Researcher: The target is the C-terminal domain protein of competence/damage-inducible protein CinA, from Spirochaetales: MAKAEILVERLKAAGKFLAAAESCTAGMAADMIARVPGASAVFWGSFVTYTLDAKMKMLGVSRECLQKHGAVSRETACAMAQGALEKSGADFAFSVTGLAGPDGDGSPNPVGLVWIGLARQGIEARAACFHFTGDRNEVRQRAAETAIEELLKYIESTLEKTQQ

The starting design is a 72-residue minibinder: MRVYENITLEEAKEYLSEGDYVAYALWQDEDTGNYIIDLYDEDGELKLRVILSVEADEAEKIFLELIEFLMQ

This is the structural model for those sequences.
Amino acid sequence: MAKAEILVERLKAAGKFLAAAESCTAGMAADMIARVPGASAVFWGSFVTYTLDAKMKMLGVSRECLQKHGAVSRETACAMAQGALEKSGADFAFSVTGLAGPDGDGSPNPVGLVWIGLARQGIEARAACFHFTGDRNEVRQRAAETAIEELLKYIESTLEKTQQ
Amino acid sequence: MRVYENITLEEAKEYLSEGDYVAYALWQDEDTGNYIIDLYDEDGELKLRVILSVEADEAEKIFLELIEFLMQ
């Protein structure tokens, strides 16, 4: 994967680590990173928090956040990325939570909606929302690829600023 | 690519009906604080950008309504 190779190269050059928090992608993003030779020098690991309970127990996402905003929300994606960052001690983290389908979750969120969170030490986590067309596994694949691309963009912008 | 700023939901729906889009992104520009909706065609090219000077909850509402409109 070209983007994952670039991600590993950039982190390796900077001596930085990343961690992931995955829901609907269930380890697919981690696999894309781990396939790159040298990934162990930069990839701390992934929390596969497929259920609400896993998000609370593994990443410290609050029950209040999940009750108020649901598992697929800006707030939950931010909390997941922040939790992955804090629990791992990595320099960067991303999260992926979304509705791969074919069924929705009873909320107004359409099938194919995915939130991707981004976090780094000392900075408030943020998230972007995506909507992808396709079946369940196409959505999962695109979400994982997009999470890697979004983290790469975030890292590149961050590293450029810190070199000043 | 076409860029629109500070448009209403109904204006956005009008502009979106002018093209076929397969992926949509909502994100916040750190420099301005504005929310951005980007629409991509089937070739992965960014075709349309909408810039919103609104709060997060309103931007998300607009995004969801546009998705529903386009899925019709």

Where do they meet?

Modeller: The binder's second strand pairs with the target strand carrying Cys129, Phe130 and His131. Its second helix lies across target Pro110, Leu113 and Trp115 and reaches Arg74. All structures and binding outcomes here are computed predictions, not measurements.

Researcher: The first round is I67Q. Binder Ile67, in the second helix, rests against target Pro110 and His131. How does the variant fare against the start?

Modeller: It is predicted to fare far worse, with no reliable placement on the target. A polar amide probably suits this nonpolar contact poorly. The start remains the running best.

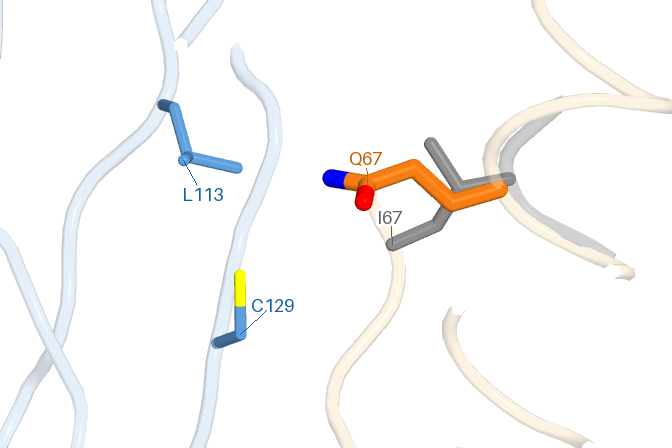
I67Q near target Leu113 and Cys129, with the old binder laid onto the new pose, the old side chain gray, the new one orange and target residues blue. Each close-up shows one of several predicted models, with close polar atoms joined by dashes; the text counts only contacts that most of the models share.

Researcher: Binder Ala25, on the pairing strand, touches target Phe130. Does A25V disrupt association?

Modeller: No, predicted association is essentially unaffected. Valine meets the same ring, and its extra bulk seems to add nothing, so alanine stays.

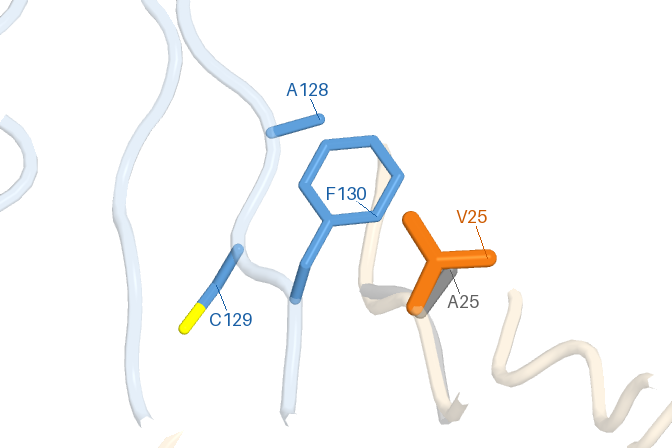
A25V beside target Ala128, Cys129 and Phe130.

Researcher: Next door, binder Leu26 shares a backbone hydrogen bond with target Cys129. Is L26W favourable or unfavourable?

Modeller: Strongly unfavourable in the prediction, so leucine stays. No dependable pose emerges; the large indole may not fit where the strands pair.

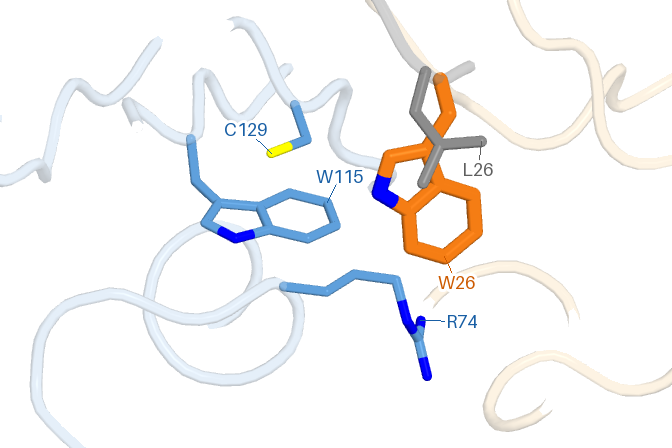
L26W with target Arg74, Trp115 and Cys129.

Researcher: On the same strand, binder Ala23 only grazes target His131. How does A23E alter recognition?

Modeller: Predicted recognition improves greatly, making this the running best. Glu23 lies against target Phe132 and forms a salt bridge with target Arg142, which plausibly anchors this end of the strand. Binder Glu30 also gains a bridge to target Lys161.

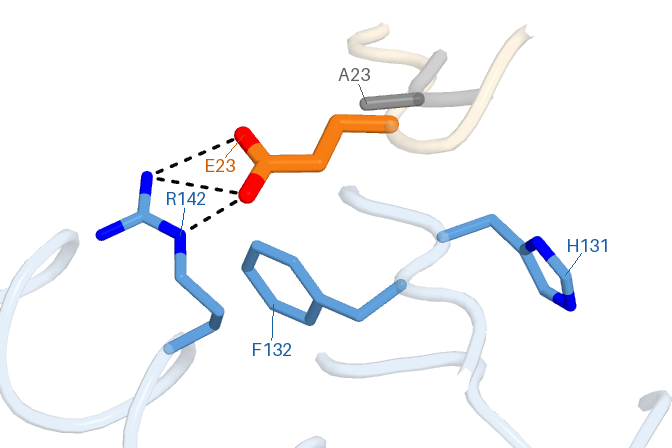
A23E with target His131, Phe132 and Arg142.

Researcher: Binder Tyr24 pairs its backbone with target His131 and leans on that residue. Is binding up, down or flat after Y24F?

Modeller: Up, as modelled, and the edit joins A23E in the running best. Phenylalanine keeps both interactions, so the contacts don't explain why losing the hydroxyl helps.

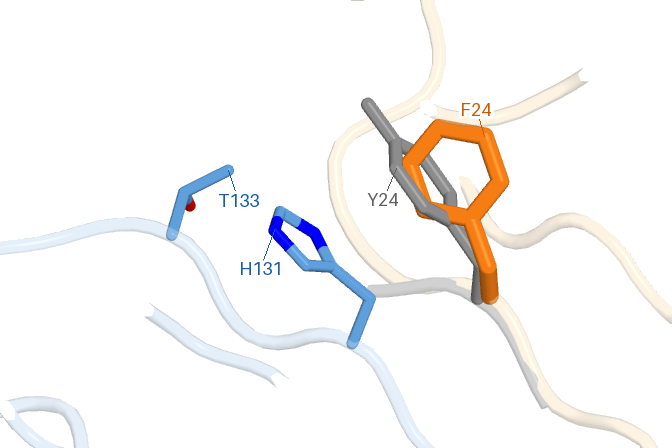
Y24F beside target His131 and Thr133.

Researcher: Binder Glu68, in the second helix, has no lasting target contact. How does E68K compare with the running best?

Modeller: It is predicted to fare about equally. Lysine finds no steady partner either, and the charge reversal is not kept.

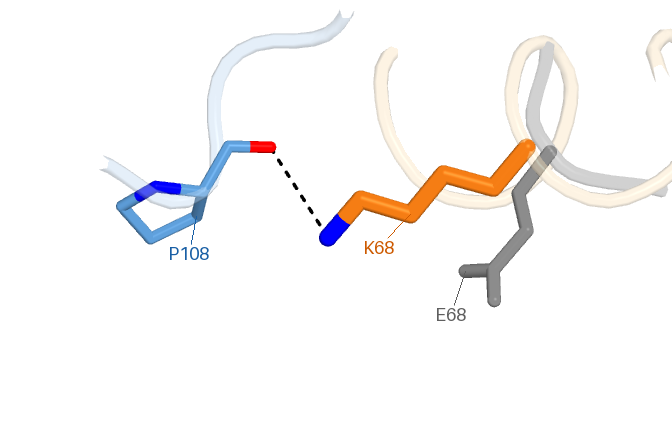
E68K near target Pro108.

Researcher: E23A removes the binder glutamate that meets target Phe132 and Arg142. Does it disrupt association?

Modeller: Yes, predicted association suffers badly, so Glu23 stays. Alanine still touches Phe132 but cannot bridge to Arg142, which points to the charge pair as the important part.

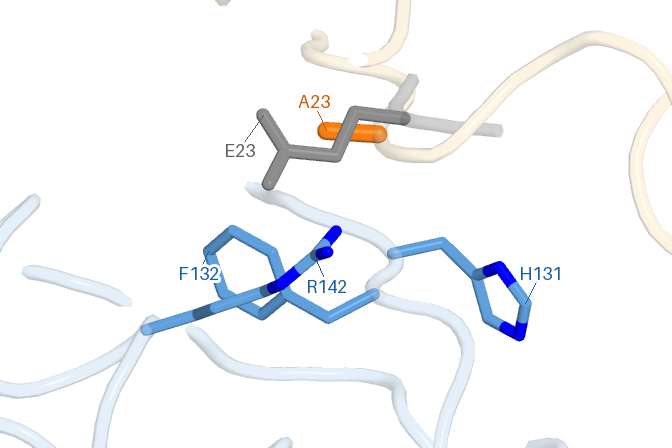
E23A with target His131, Phe132 and Arg142.

Researcher: Binder Met71, at the end of the second helix, lies against target His131 and Thr133. Is M71N favourable or unfavourable?

Modeller: Neither; it looks neutral in the prediction, and methionine stays. Asparagine only brushes His131, while binder Phe63 gains contact with target Leu113. The methionine's packing seems dispensable, or its loss is offset.

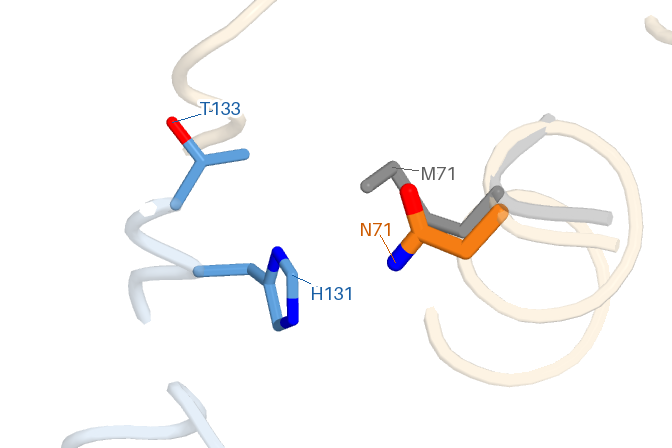
M71N near target His131 and Thr133.

Researcher: Earlier in that helix, binder Glu60 bridges to target Arg74 and touches target Trp115. How does E60D alter recognition?

Modeller: Predicted recognition is about unchanged, and glutamate stays. Aspartate keeps both contacts, though binder Asp57 loses its own bridge to Arg74. Either acid appears able to reach.

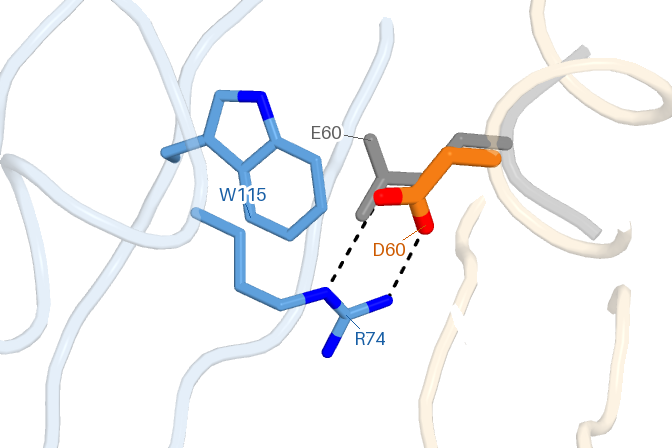
E60D with target Arg74 and Trp115.

Researcher: One turn along, binder Leu64 sits against target Leu113. Up, down or flat after L64S?

Modeller: Predicted binding is down, so leucine stays. Small, polar serine hardly reaches Leu113, probably giving up useful hydrophobic packing.

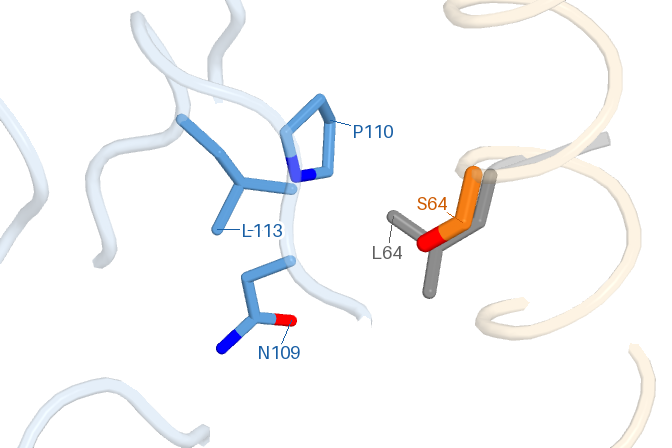
L64S with target Asn109, Pro110 and Leu113.

Researcher: This round combines L26M, E30Q and I67R. Binder Leu26 pairs with target Cys129, loop residue Glu30 bridges to target Arg126 and Lys161, and Ile67 touches target His131. How does the variant fare?

Modeller: Far worse in the prediction, with no trustworthy pose, and none is kept. Arginine at 67 is a suspect, given I67Q, but removing the loop's charge or reshaping position 26 could also contribute.

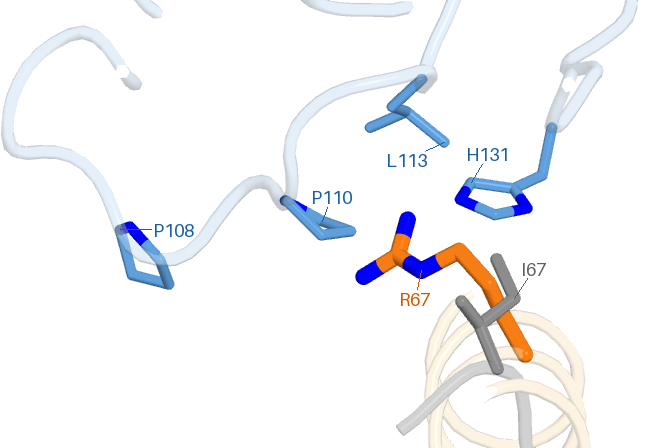
I67R with target Pro108, Pro110, Leu113 and His131.

Researcher: Does I67V alone, trimming the binder side chain that touches target His131, disrupt association?

Modeller: No, modelled association is much the same, and isoleucine stays. Valine still meets His131, suggesting that a slightly smaller nonpolar group is enough.

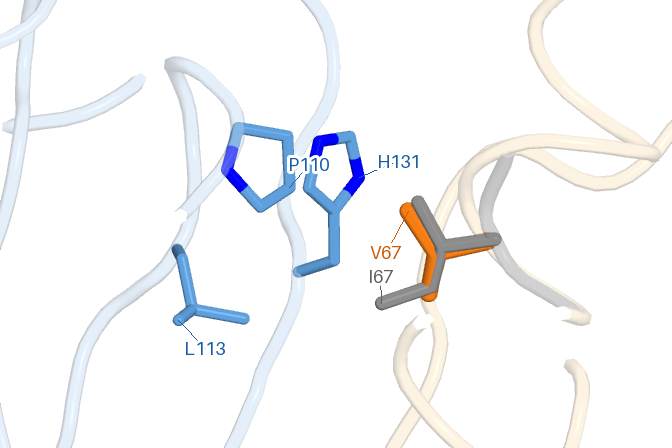
I67V with target Pro110, Leu113 and His131.

Researcher: Binder Ala56, early in the second helix, scarcely contacts target Arg74. Is A56E favourable or unfavourable?

Modeller: Unfavourable, as computed, so alanine stays. Glu56 lies against Arg74 and forms a salt bridge, but binder Asp57 loses its bridge. Since E60D tolerates that loss, crowding another acid beside Asp57 and Glu60 may be the cost.

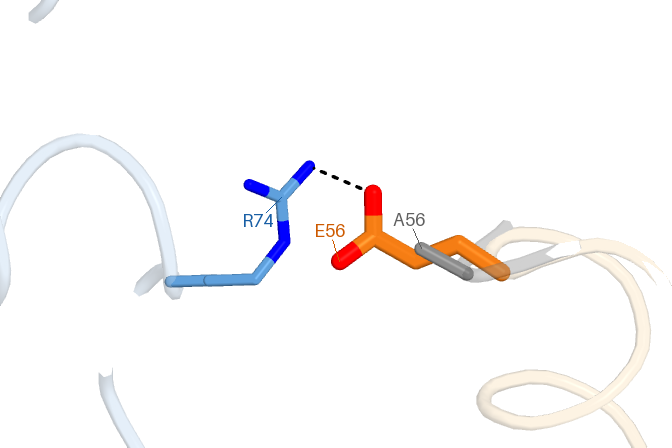
A56E beside target Arg74.

Researcher: Now come W27K, E60Y and I67E together. Binder Trp27, on the pairing strand, skims target Ala128; Glu60 meets target Arg74 and Trp115; Ile67 touches target His131. How does recognition change?

Modeller: Predicted recognition worsens greatly, and all are dropped. Lys27 touches target Ala128 and Phe130 and bridges to Glu150, but sits near the target's like-charged Lys153. Tyr60 hydrogen-bonds to target Asn109 and contacts Leu113 and Trp115, without the Arg74 bridge. Glu67 touches and hydrogen-bonds to target His131, while binder Leu64 leaves Leu113. The new contacts apparently cannot repay the losses, though no single edit can be blamed.

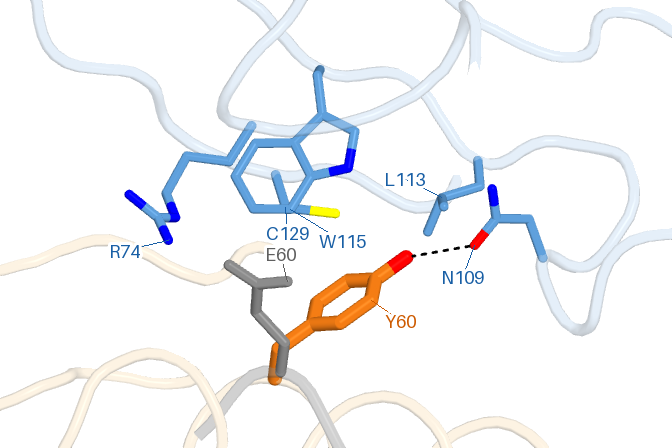
E60Y with target Arg74, Asn109, Leu113, Trp115 and Cys129.

Researcher: Back to binder Glu23, which meets target Phe132 and Arg142. Up, down or flat after E23S?

Modeller: Down in the prediction, so glutamate stays. Serine keeps the Phe132 contact but loses the salt bridge. A short, neutral polar group seems no substitute for the acid.

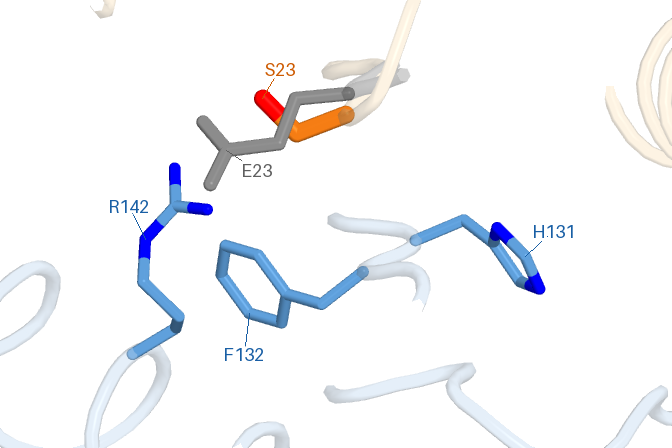
E23S with target His131, Phe132 and Arg142.

Researcher: This round combines L16A, F24R and E68K. Binder Leu16, in the first helix, and Glu68 lack steady target contacts, while Phe24 pairs with and leans on target His131. How does the variant fare?

Modeller: It is predicted to fare better, and all three enter the running best. Ala16 makes no steady contact. Arg24 keeps the His131 interactions and adds a hydrogen bond to it, Lys68 hydrogen-bonds to the backbone of target Pro108, and binder Met71 gains contact with target Pro110. The added bonds may help, but E68K alone looks neutral, and the credit cannot be assigned to one edit.

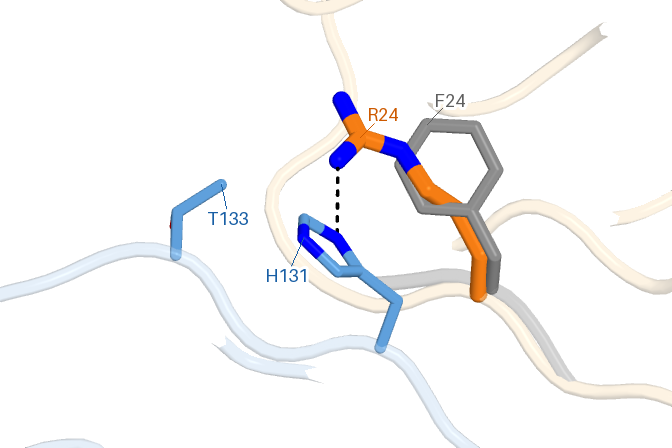
F24R beside target His131 and Thr133.

Researcher: Binder Leu64 still rests on target Leu113. Does L64Q disrupt association?

Modeller: Yes, predicted association weakens, and leucine stays. Glutamine still reaches Leu113 and adds a hydrogen bond to target Asn109. Together with L64S, this suggests that the position needs nonpolar character as well as reach.

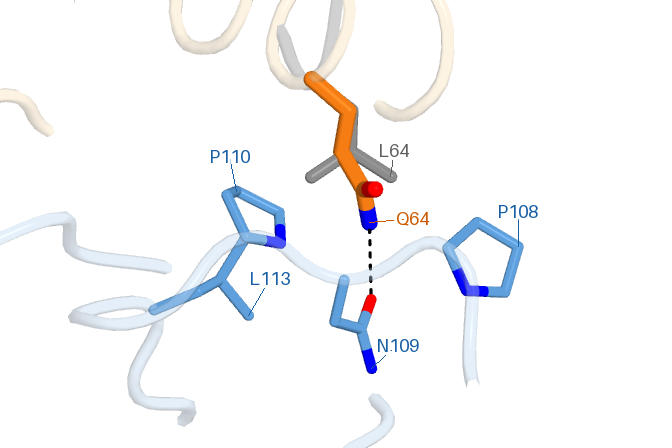
L64Q with target Pro108, Asn109, Pro110 and Leu113.

Researcher: Which design ranks best overall?

Modeller: The one carrying L16A, A23E, Y24R and E68K relative to the start: MRVYENITLEEAKEYASEGDYVERALWQDEDTGNYIIDLYDEDGELKLRVILSVEADEAEKIFLELIKFLMQ

It is predicted to bind far better than the start, with a confidently modelled interface.

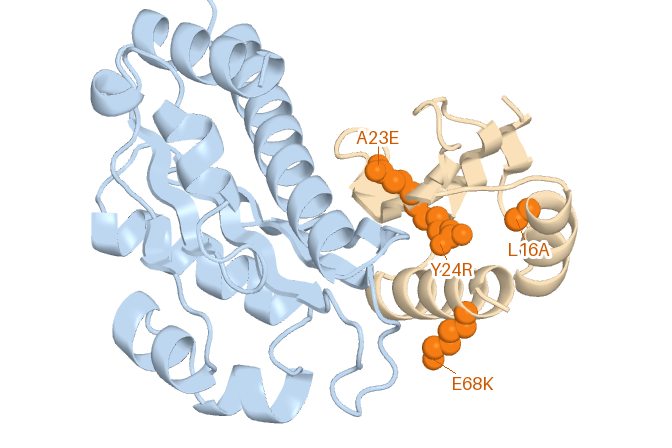
The whole final complex, with the target pale blue, the binder pale orange and side chains that differ from the start as orange spheres.

Researcher: What does this target want from a binder?

Modeller: The predictions favour a strand whose positions 22, 24 and 26 pair with the backbone of target Thr133, His131 and Cys129. Its clearest side-chain preference is glutamate at 23, facing target Arg142. At 24, phenylalanine beats tyrosine, and arginine does well in company with Ala16 and Lys68. Alanine or valine serves at 25.

On the binder's helix, they favour leucine at 64 against target Leu113, and isoleucine or valine at 67 against target His131. Either acid at 60 can meet target Arg74, and position 71 tolerates asparagine. They disfavour polar replacements at 64 or 67, tryptophan at 26, an extra acid at 56 and loss of the charge at 23.